Interviewer: How does a binder satisfy a surface where aromatic rings and methionines lie among arginines and lysines? That is the problem this site on a YdhG-like domain-containing protein from Pseudomonadota poses for a 73-residue minibinder.

The target is: MVDELLAAIENKSRQNDALKLLPLMQEWSGYKPHQAGSMVGFGRYHYRYESGREGDFFVTGFAPRKQNIAVYIMPGFEAFEPLLEKLGKHKIGKSCLYINKLSDIDISVLGEIVSLSVSMMKEKYPCSEFIEHV

The starting binder is: EIKPFRFENWTIYFAIYGEKEDKKGKYYANVLAVLFDADGRPEIENLSFYADKDDLEEEAENAIADALIELLQ

Backbone model:
């Protein structure tokens, strides 16, 4: 369960940040949190590749790590450069936003990034609340 | 040694190799995993990471998970 995942975080500062981020990500995404391994996921989208390979994954999410907090921005960052310039201290990969602590960034700007990414995912894919499959 | 990592509906098999301890007692290491791209073709991922000895598997799994997420797009 998500509560147990967050309670197990040894670093208190990171634990507090994760506990703060949890309801914010729920608000920004409009989906309930679920545990995806060591990650917290929000929503579920369906993908189908030209090969016929298909599956589901979360629309957005975050992972509290020992070294940072990862926030997953599934569309990538091409459209996000102006927001990233206002965000504060961060690093990015292709679809991963890494921050050291929430106090390093502007929470409202992070919310704009997450909300925009969710809207983009909803336009590109069928999205829904997390569904358990057999 | 090859280990399974269960992530969502995937099972990714991986191996940690090349561990080198530094002066602080932490380790540089690599994880080797086979992931699948959008066309279903296997991709061999070799990812470097740095962690305490007790955290090597966790950090390898974190690296694999992030690489997998980036392959979904």
């Amino acid at each position: 369960m998500v509560d147990e995942l967050l309670a197990a975080i040894e670093n208190k500062s990171r634990q507090n940040d994760a506990l703060k981020l949890l309801p914010l990500m729920q608000e920004w995404s409009g989906y309930k949190p679920h545990q995806a391994g060591s990650m917290v996921g929000f929503g579920r989208y369906h993908y189908r590749y030209e090969s016929g390979r298909e599956g589901d994954f979360f629309v957005t999410g975050f992972a509290p790590r020992k070294q940072n907090i990862a926030v997953y921005i599934m569309p990538g960052f091409e459209a996000f450069e102006p927001l990233l310039e206002k965000l504060g201290k961060h690093k990015i990969g292709k679809s991963c936003l890494y921050i050291n602590k929430l106090s390093d960034i502007d929470i409202s700007v992070l919310g704009e990034i997450v909300s925009l990414s969710v809207s983009m995912m909803k336009e590109k894919y069928p999205c829904s609340e997390f569904i358990e499959h057999v | 040694e090859i280990k399974p990592f269960r992530f969502e509906n995937w099972t990714i098999y991986f191996a940690i190799y090349g561990e080198k301890e530094d002066k602080k007692g932490k380790y540089y290491a690599n994880v080797l995993a086979v992931l699948f791209d959008a066309d279903g073709r296997p991709e061999i991922e070799n990812l470097s990471f740095y962690a305490d000895k007790d955290d090597l598997e966790e950090e390898a799994e974190n690296a694999i998970a992030d690489a997998l997420i980036e392959l979904l797009q």

Designer: Every structure and outcome here is a model's prediction, untested by experiment. Each variant is compared with the reference, the best design so far, and its substitutions are kept only if it improves on it.

Interviewer: Does Asn62Tyr/Ile69Pro weaken or strengthen the binder's grip?

Designer: It greatly weakens the predicted grip. In the binder's helix, Asn62 rests against target Arg65, and Ile69 against target Met39, Phe57, Tyr72 and Met74. The variant has no reliable placement. Proline probably disrupts the helix, though tyrosine may contribute.

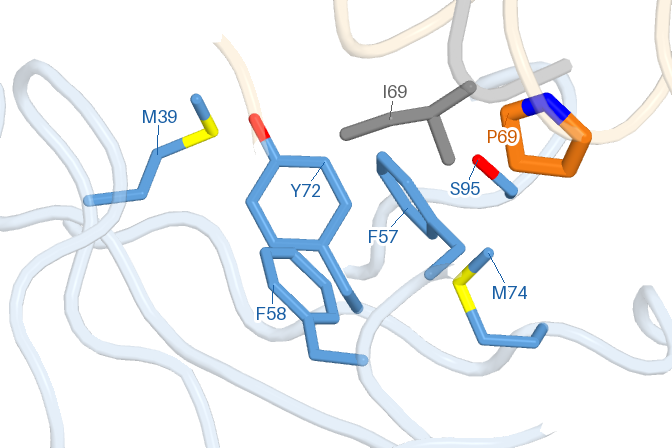
Ile69Pro, with the old side chain gray, the new one orange, and target residues including Met39, Phe57 and Tyr72 blue. The close-ups each come from a single predicted structure, whose polar contacts are dashed; some don't hold up in repeat predictions, and the text doesn't count them.

Interviewer: Should Glu8Asp/Glu59Lys be considered a downgrade?

Designer: Yes, a predicted downgrade. Loop residue Glu8 lies against target Ala36 and Phe57, while helical Glu59 grazes target Gln67. Without a dependable model of the complex, the cause stays open.

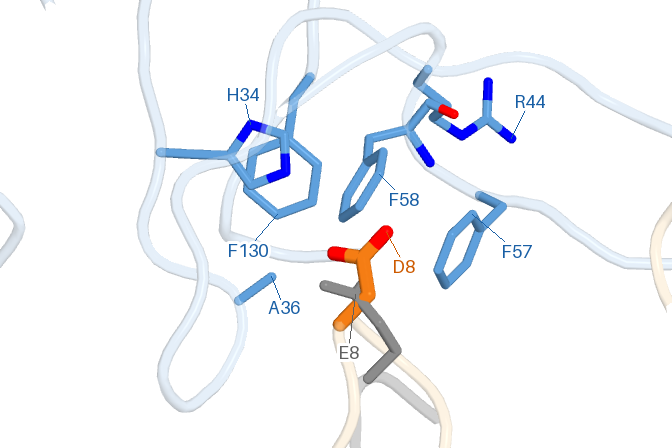
Glu8Asp beside target His34, Ala36 and Phe57.

Interviewer: Is Glu59Asn/Asp66Asn beneficial for engaging the target?

Designer: No, it is predicted to be detrimental. Helical Asp66 forms a salt bridge with target Arg65 and hydrogen bonds with target Tyr72 and Tyr98. Neutralizing it could weaken that network, but two charges change and the new contacts are uncertain.

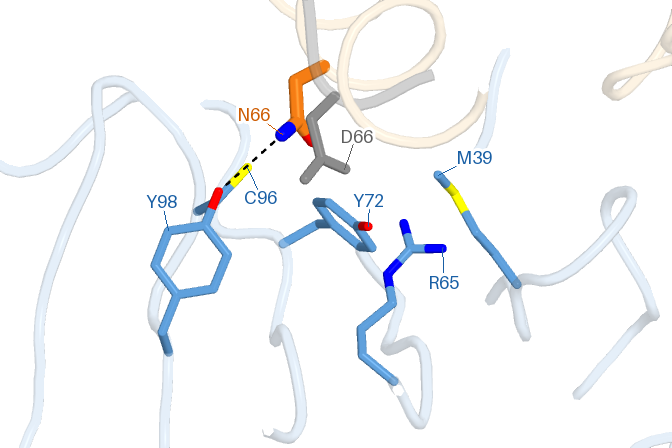
Asp66Asn beside target Arg65, Tyr72 and Tyr98.

Interviewer: What does Asp39His/Ile69Val do to the grip?

Designer: It strengthens the modelled grip and becomes the reference. Val69 keeps target Tyr72 and Met74, while loop residue 39 shifts its glancing contact from target Ser51 to Glu54. Binder Ala38 leaves target Tyr49, but binder Asp37, Arg41 and Pro42 all engage target Arg53. That may explain the gain, though neither substitution can be credited alone.

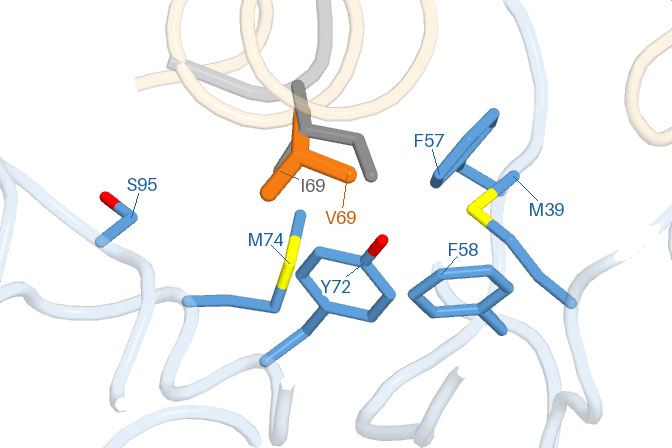
Ile69Val beside target Phe57, Tyr72 and Met74.

Interviewer: Is Asn9Asp a step down from that reference?

Designer: No, essentially a lateral move in the predictions. This loop position, formerly brushing target Asp56, now puts a like charge near it. Extra packing of binder Phe7 against target Ala36 and Phe58 may compensate.

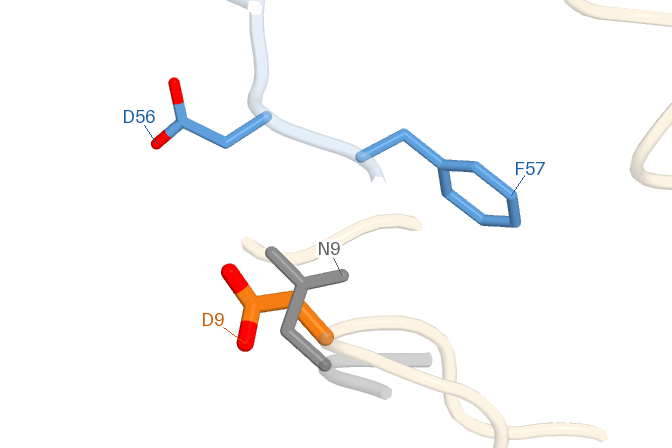
Asn9Asp beside target Asp56 and Phe57.

Interviewer: Can Glu8Val/Asp66Ile be regarded as beneficial?

Designer: No, it is computed to be very detrimental, with no trustworthy binding arrangement. These hydrocarbon side chains cannot reproduce Glu8's hydrogen bonds to target His34 and the Phe58 backbone, or Asp66's polar network. Either loss could matter.

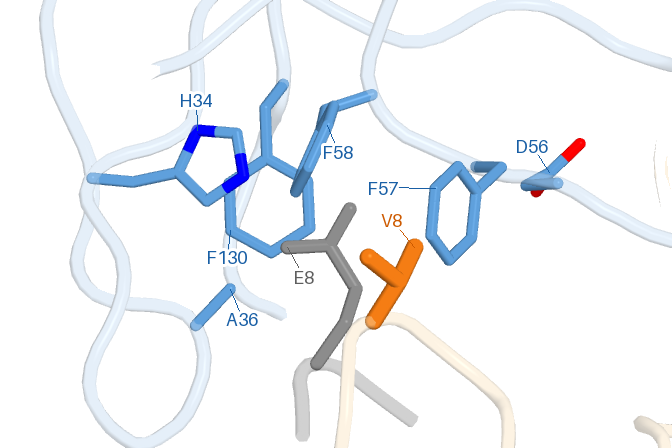
Glu8Val beside target His34, Phe57 and Phe58.

Interviewer: Does Glu8Phe/Lys26Ile loosen or tighten the hold?

Designer: Neither, the predicted hold is essentially unchanged. Phe8 gives up the hydrogen bonds but lies against target Ala36, Phe57 and Phe58, so packing may replace them. Strand residue 26 loses only a faint contact with target Gln67.

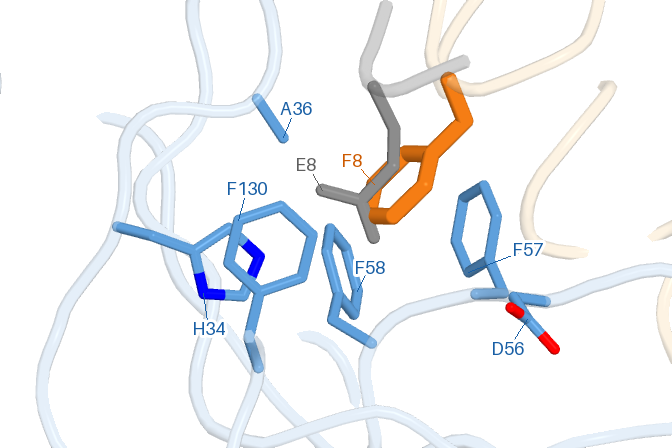
Glu8Phe beside target Ala36, Phe57 and Phe58.

Interviewer: Should Phe7Ile count as a downgrade?

Designer: No, a large predicted upgrade, and the new reference. At this strand position, phenylalanine meets target Gly37 and Met39, whereas isoleucine reaches target Ala36, Met39 and Phe57. A compact, branched side chain seems to fit this hydrophobic patch better, and it also suits a strand.

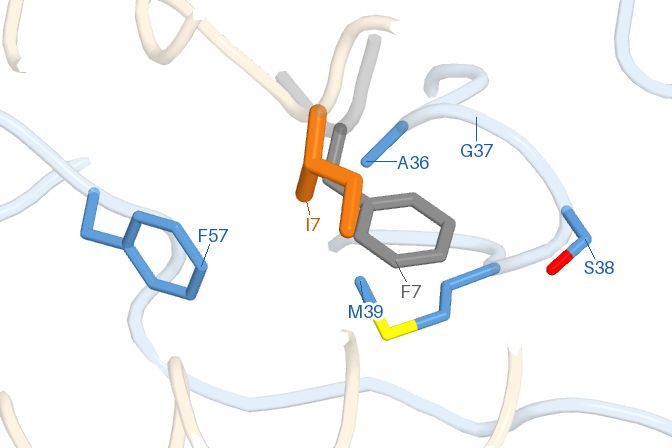
Phe7Ile beside target Ala36, Met39 and Phe57.

Interviewer: Does Glu8Asp/Glu58Asn help engagement?

Designer: No, modelled engagement suffers badly. Asp8 retains target His34 and Phe57 but loses Ala36 and Phe58. Helix residue 58 also surrenders its salt bridge to target Lys66. Shorter reach and lost charge could both contribute.

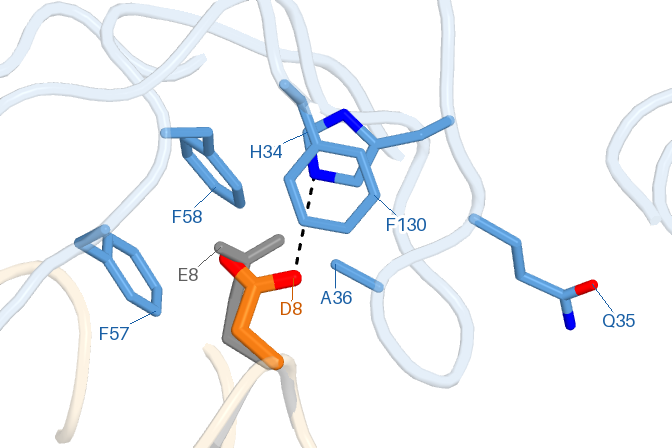
Glu8Asp beside target His34, Ala36 and Phe58.

Interviewer: Does Arg6Met/Ala65Ile weaken or strengthen the grip?

Designer: It is expected to weaken it. Strand residue 6 still skims target Gly37, and helix residue 65 still meets target Met39. However, binder Glu70 loses packing against target Ser95 and Cys96, perhaps because the bulkier isoleucine nudges the helix, though Met6 cannot be excluded.

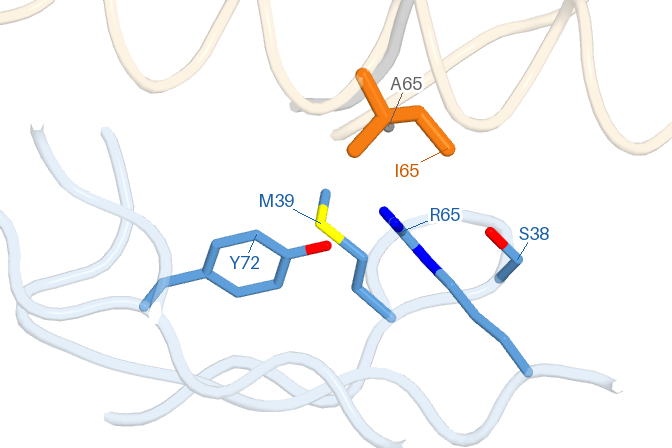
Ala65Ile beside target Ser38, Met39 and Tyr72.

Interviewer: Is Pro42Glu a downgrade?

Designer: Yes, a computed downgrade. This strand residue trades a backbone hydrogen bond to target Arg53 for a salt bridge and packing there, while binder Arg41 loses hydrogen bonds to target Gly52 and Arg53. Proline may hold a backbone shape worth more than the added charge pair.

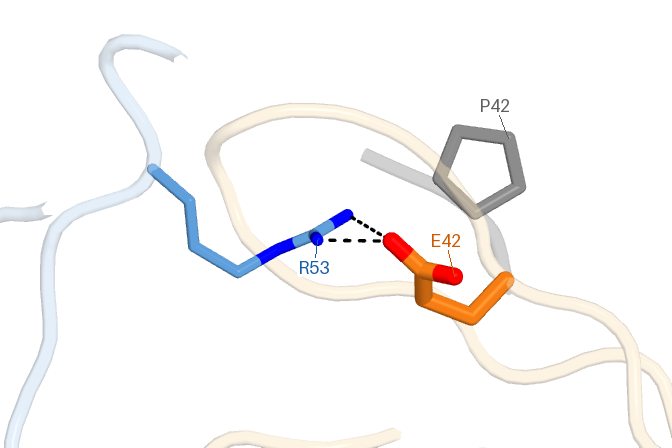
Pro42Glu beside target Arg53.

Interviewer: Is Asn30Ser/His39Gln beneficial?

Designer: No, it is predicted to be inconsequential. Strand position 30 has no lasting target contact either way. Gln39 grazes target Glu54, as histidine does, and also Gly52, so little changes at the interface.

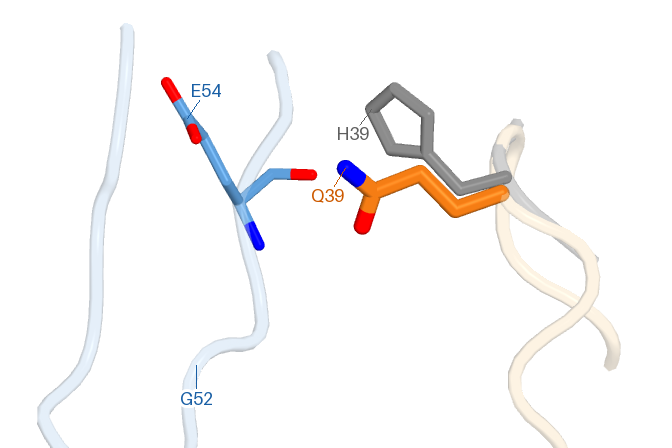
His39Gln beside target Gly52 and Glu54.

Interviewer: How does Glu8Asp/Glu70Lys affect the grip?

Designer: It sharply weakens the computed grip. Asp8 loses the hydrogen bond to target His34. Helical Glu70 hydrogen-bonds to the backbone of target Lys94 and Ser95, whereas lysine merely leans on Lys94. Positive charge may be unwelcome there, but its effect is not isolated.

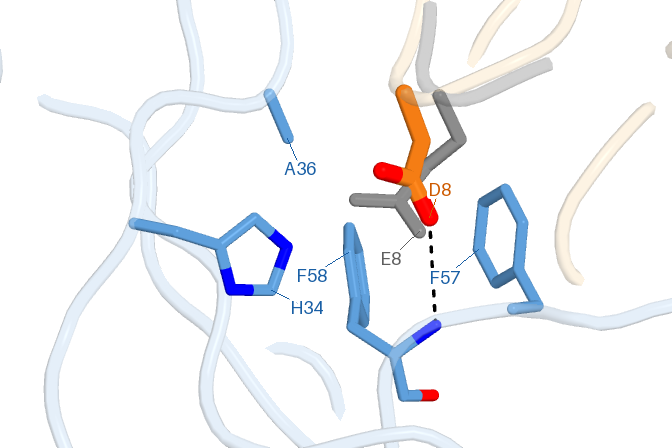
Glu8Asp beside target His34, Phe57 and Phe58.

Interviewer: Should Glu8Met/Glu70Arg be considered a step down?

Designer: Yes, a predicted step down. Met8 nestles against target His34, Ala36, Phe57 and Phe130 without glutamate's hydrogen bond. Arg70 keeps only packing against target Lys94, again bringing positive residues together. Either substitution might be responsible.

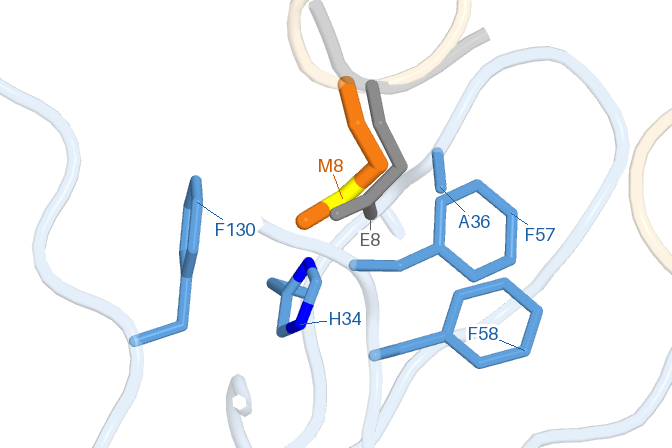
Glu8Met beside target His34, Phe57 and Phe130.

Interviewer: Can Asn9Asp/Ala63Lys be regarded as beneficial?

Designer: Yes, it is predicted to help and becomes the reference. Binder Glu8 gains a hydrogen bond to the target's Phe58 backbone, and binder Trp10 gains one to target Tyr47. The substituted residues' own contacts do not explain this: Asp9 approaches the like-charged target Asp56, and helix position 63 has no steady contact before or after. Asn9Asp alone is neutral on an earlier reference, which suggests a role for Lys63 or the combination.

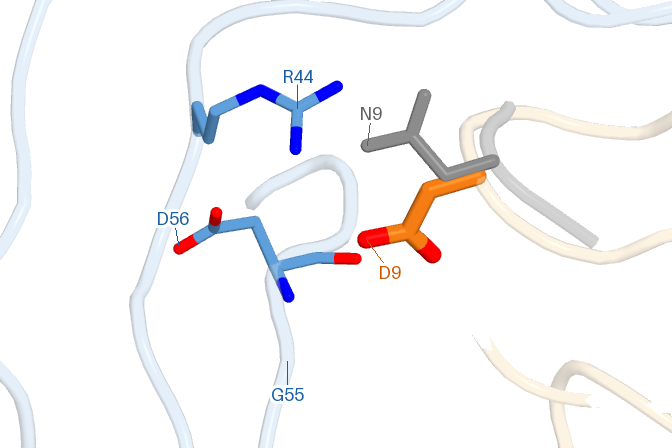
Asn9Asp beside target Arg44, Gly55 and Asp56.

Interviewer: Does Asp66Met loosen or tighten the hold?

Designer: It greatly loosens the predicted hold. The salt bridge to target Arg65 and hydrogen bonds to target Tyr72 and Tyr98 disappear, and methionine only brushes target Cys96 and Tyr98. This single substitution argues that the site needs a carboxylate.

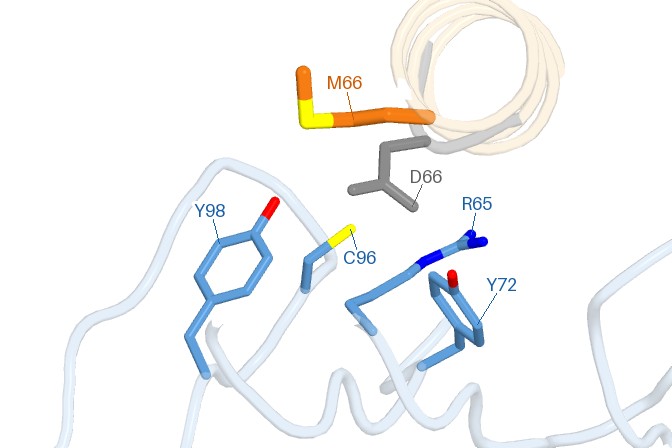
Asp66Met beside target Arg65, Tyr72 and Tyr98.

Interviewer: Is Asp66Met/Gln73Lys a downgrade?

Designer: Yes, a large one in the predictions. The binder's terminal residue exchanges packing against target Met74 for a hydrogen bond to target Ser95. Met66 rests on target Tyr98, but neither contact appears to replace aspartate's network.

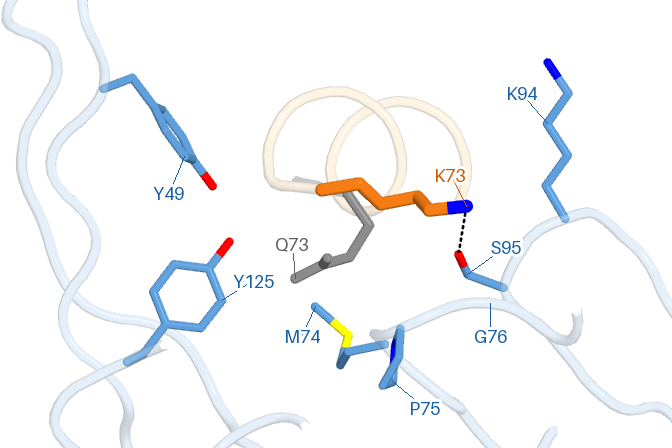
Gln73Lys beside target Met74, Lys94 and Ser95.

Interviewer: Does Glu70Ser benefit engagement?

Designer: No, it is computed to be inconsequential. Serine keeps only packing against target Lys94, while binder Gln73 gains hydrogen bonds to target Ser95 and Tyr125, possibly compensating. Losing Glu70's contacts therefore seems insufficient to explain the lysine and arginine variants.

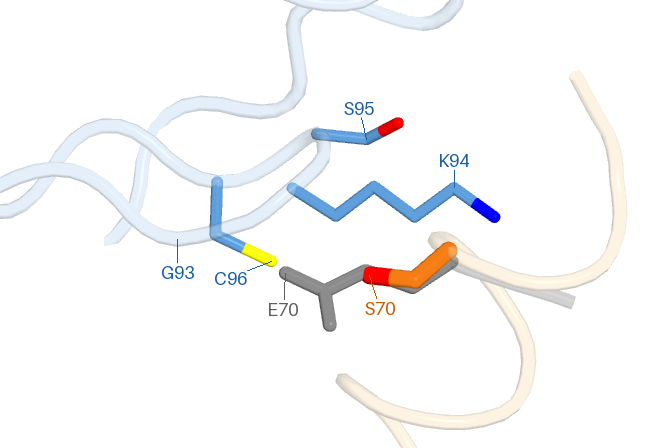
Glu70Ser beside target Lys94, Ser95 and Cys96.

Interviewer: Which design is best overall?

Designer: The one carrying Phe7Ile/Asn9Asp/Asp39His/Ala63Lys/Ile69Val. It is predicted to be far better than the start, with a confidently modelled interface.

Its sequence is: EIKPFRIEDWTIYFAIYGEKEDKKGKYYANVLAVLFDAHGRPEIENLSFYADKDDLEEEAENKIADALVELLQ

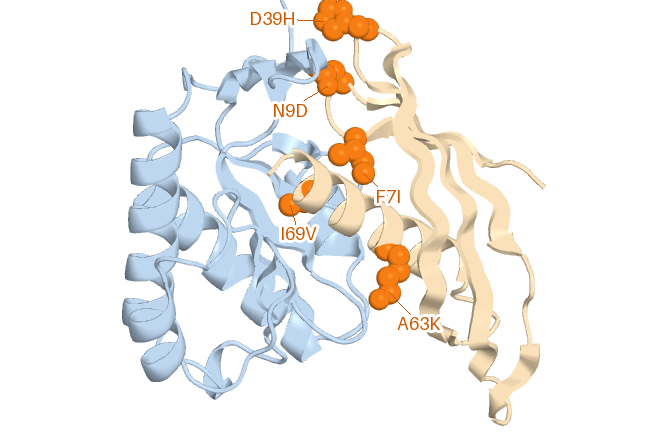
The whole final complex, with the target pale blue, the binder pale orange, and side chains that differ from the start as orange spheres.

Interviewer: What does this target want from a binder?

Designer: The predictions favor compact hydrophobic side chains over the target's Met39, Phe57 and Met74 surface: isoleucine at binder position 7 and, less certainly, valine at 69. They favor Asp66 facing target Arg65, Tyr72 and Tyr98, and Pro42 supporting backbone contact with target Arg53.

Evidence from paired substitutions is softer. It supports Glu58 opposite target Lys66, a small residue at binder position 65, and glutamate or phenylalanine at 8. Position 70 accepts glutamate or serine. The predictions discourage replacing Asp66 or Pro42 and, more tentatively, placing proline at 69, aspartate at 8 or a positive charge at 70.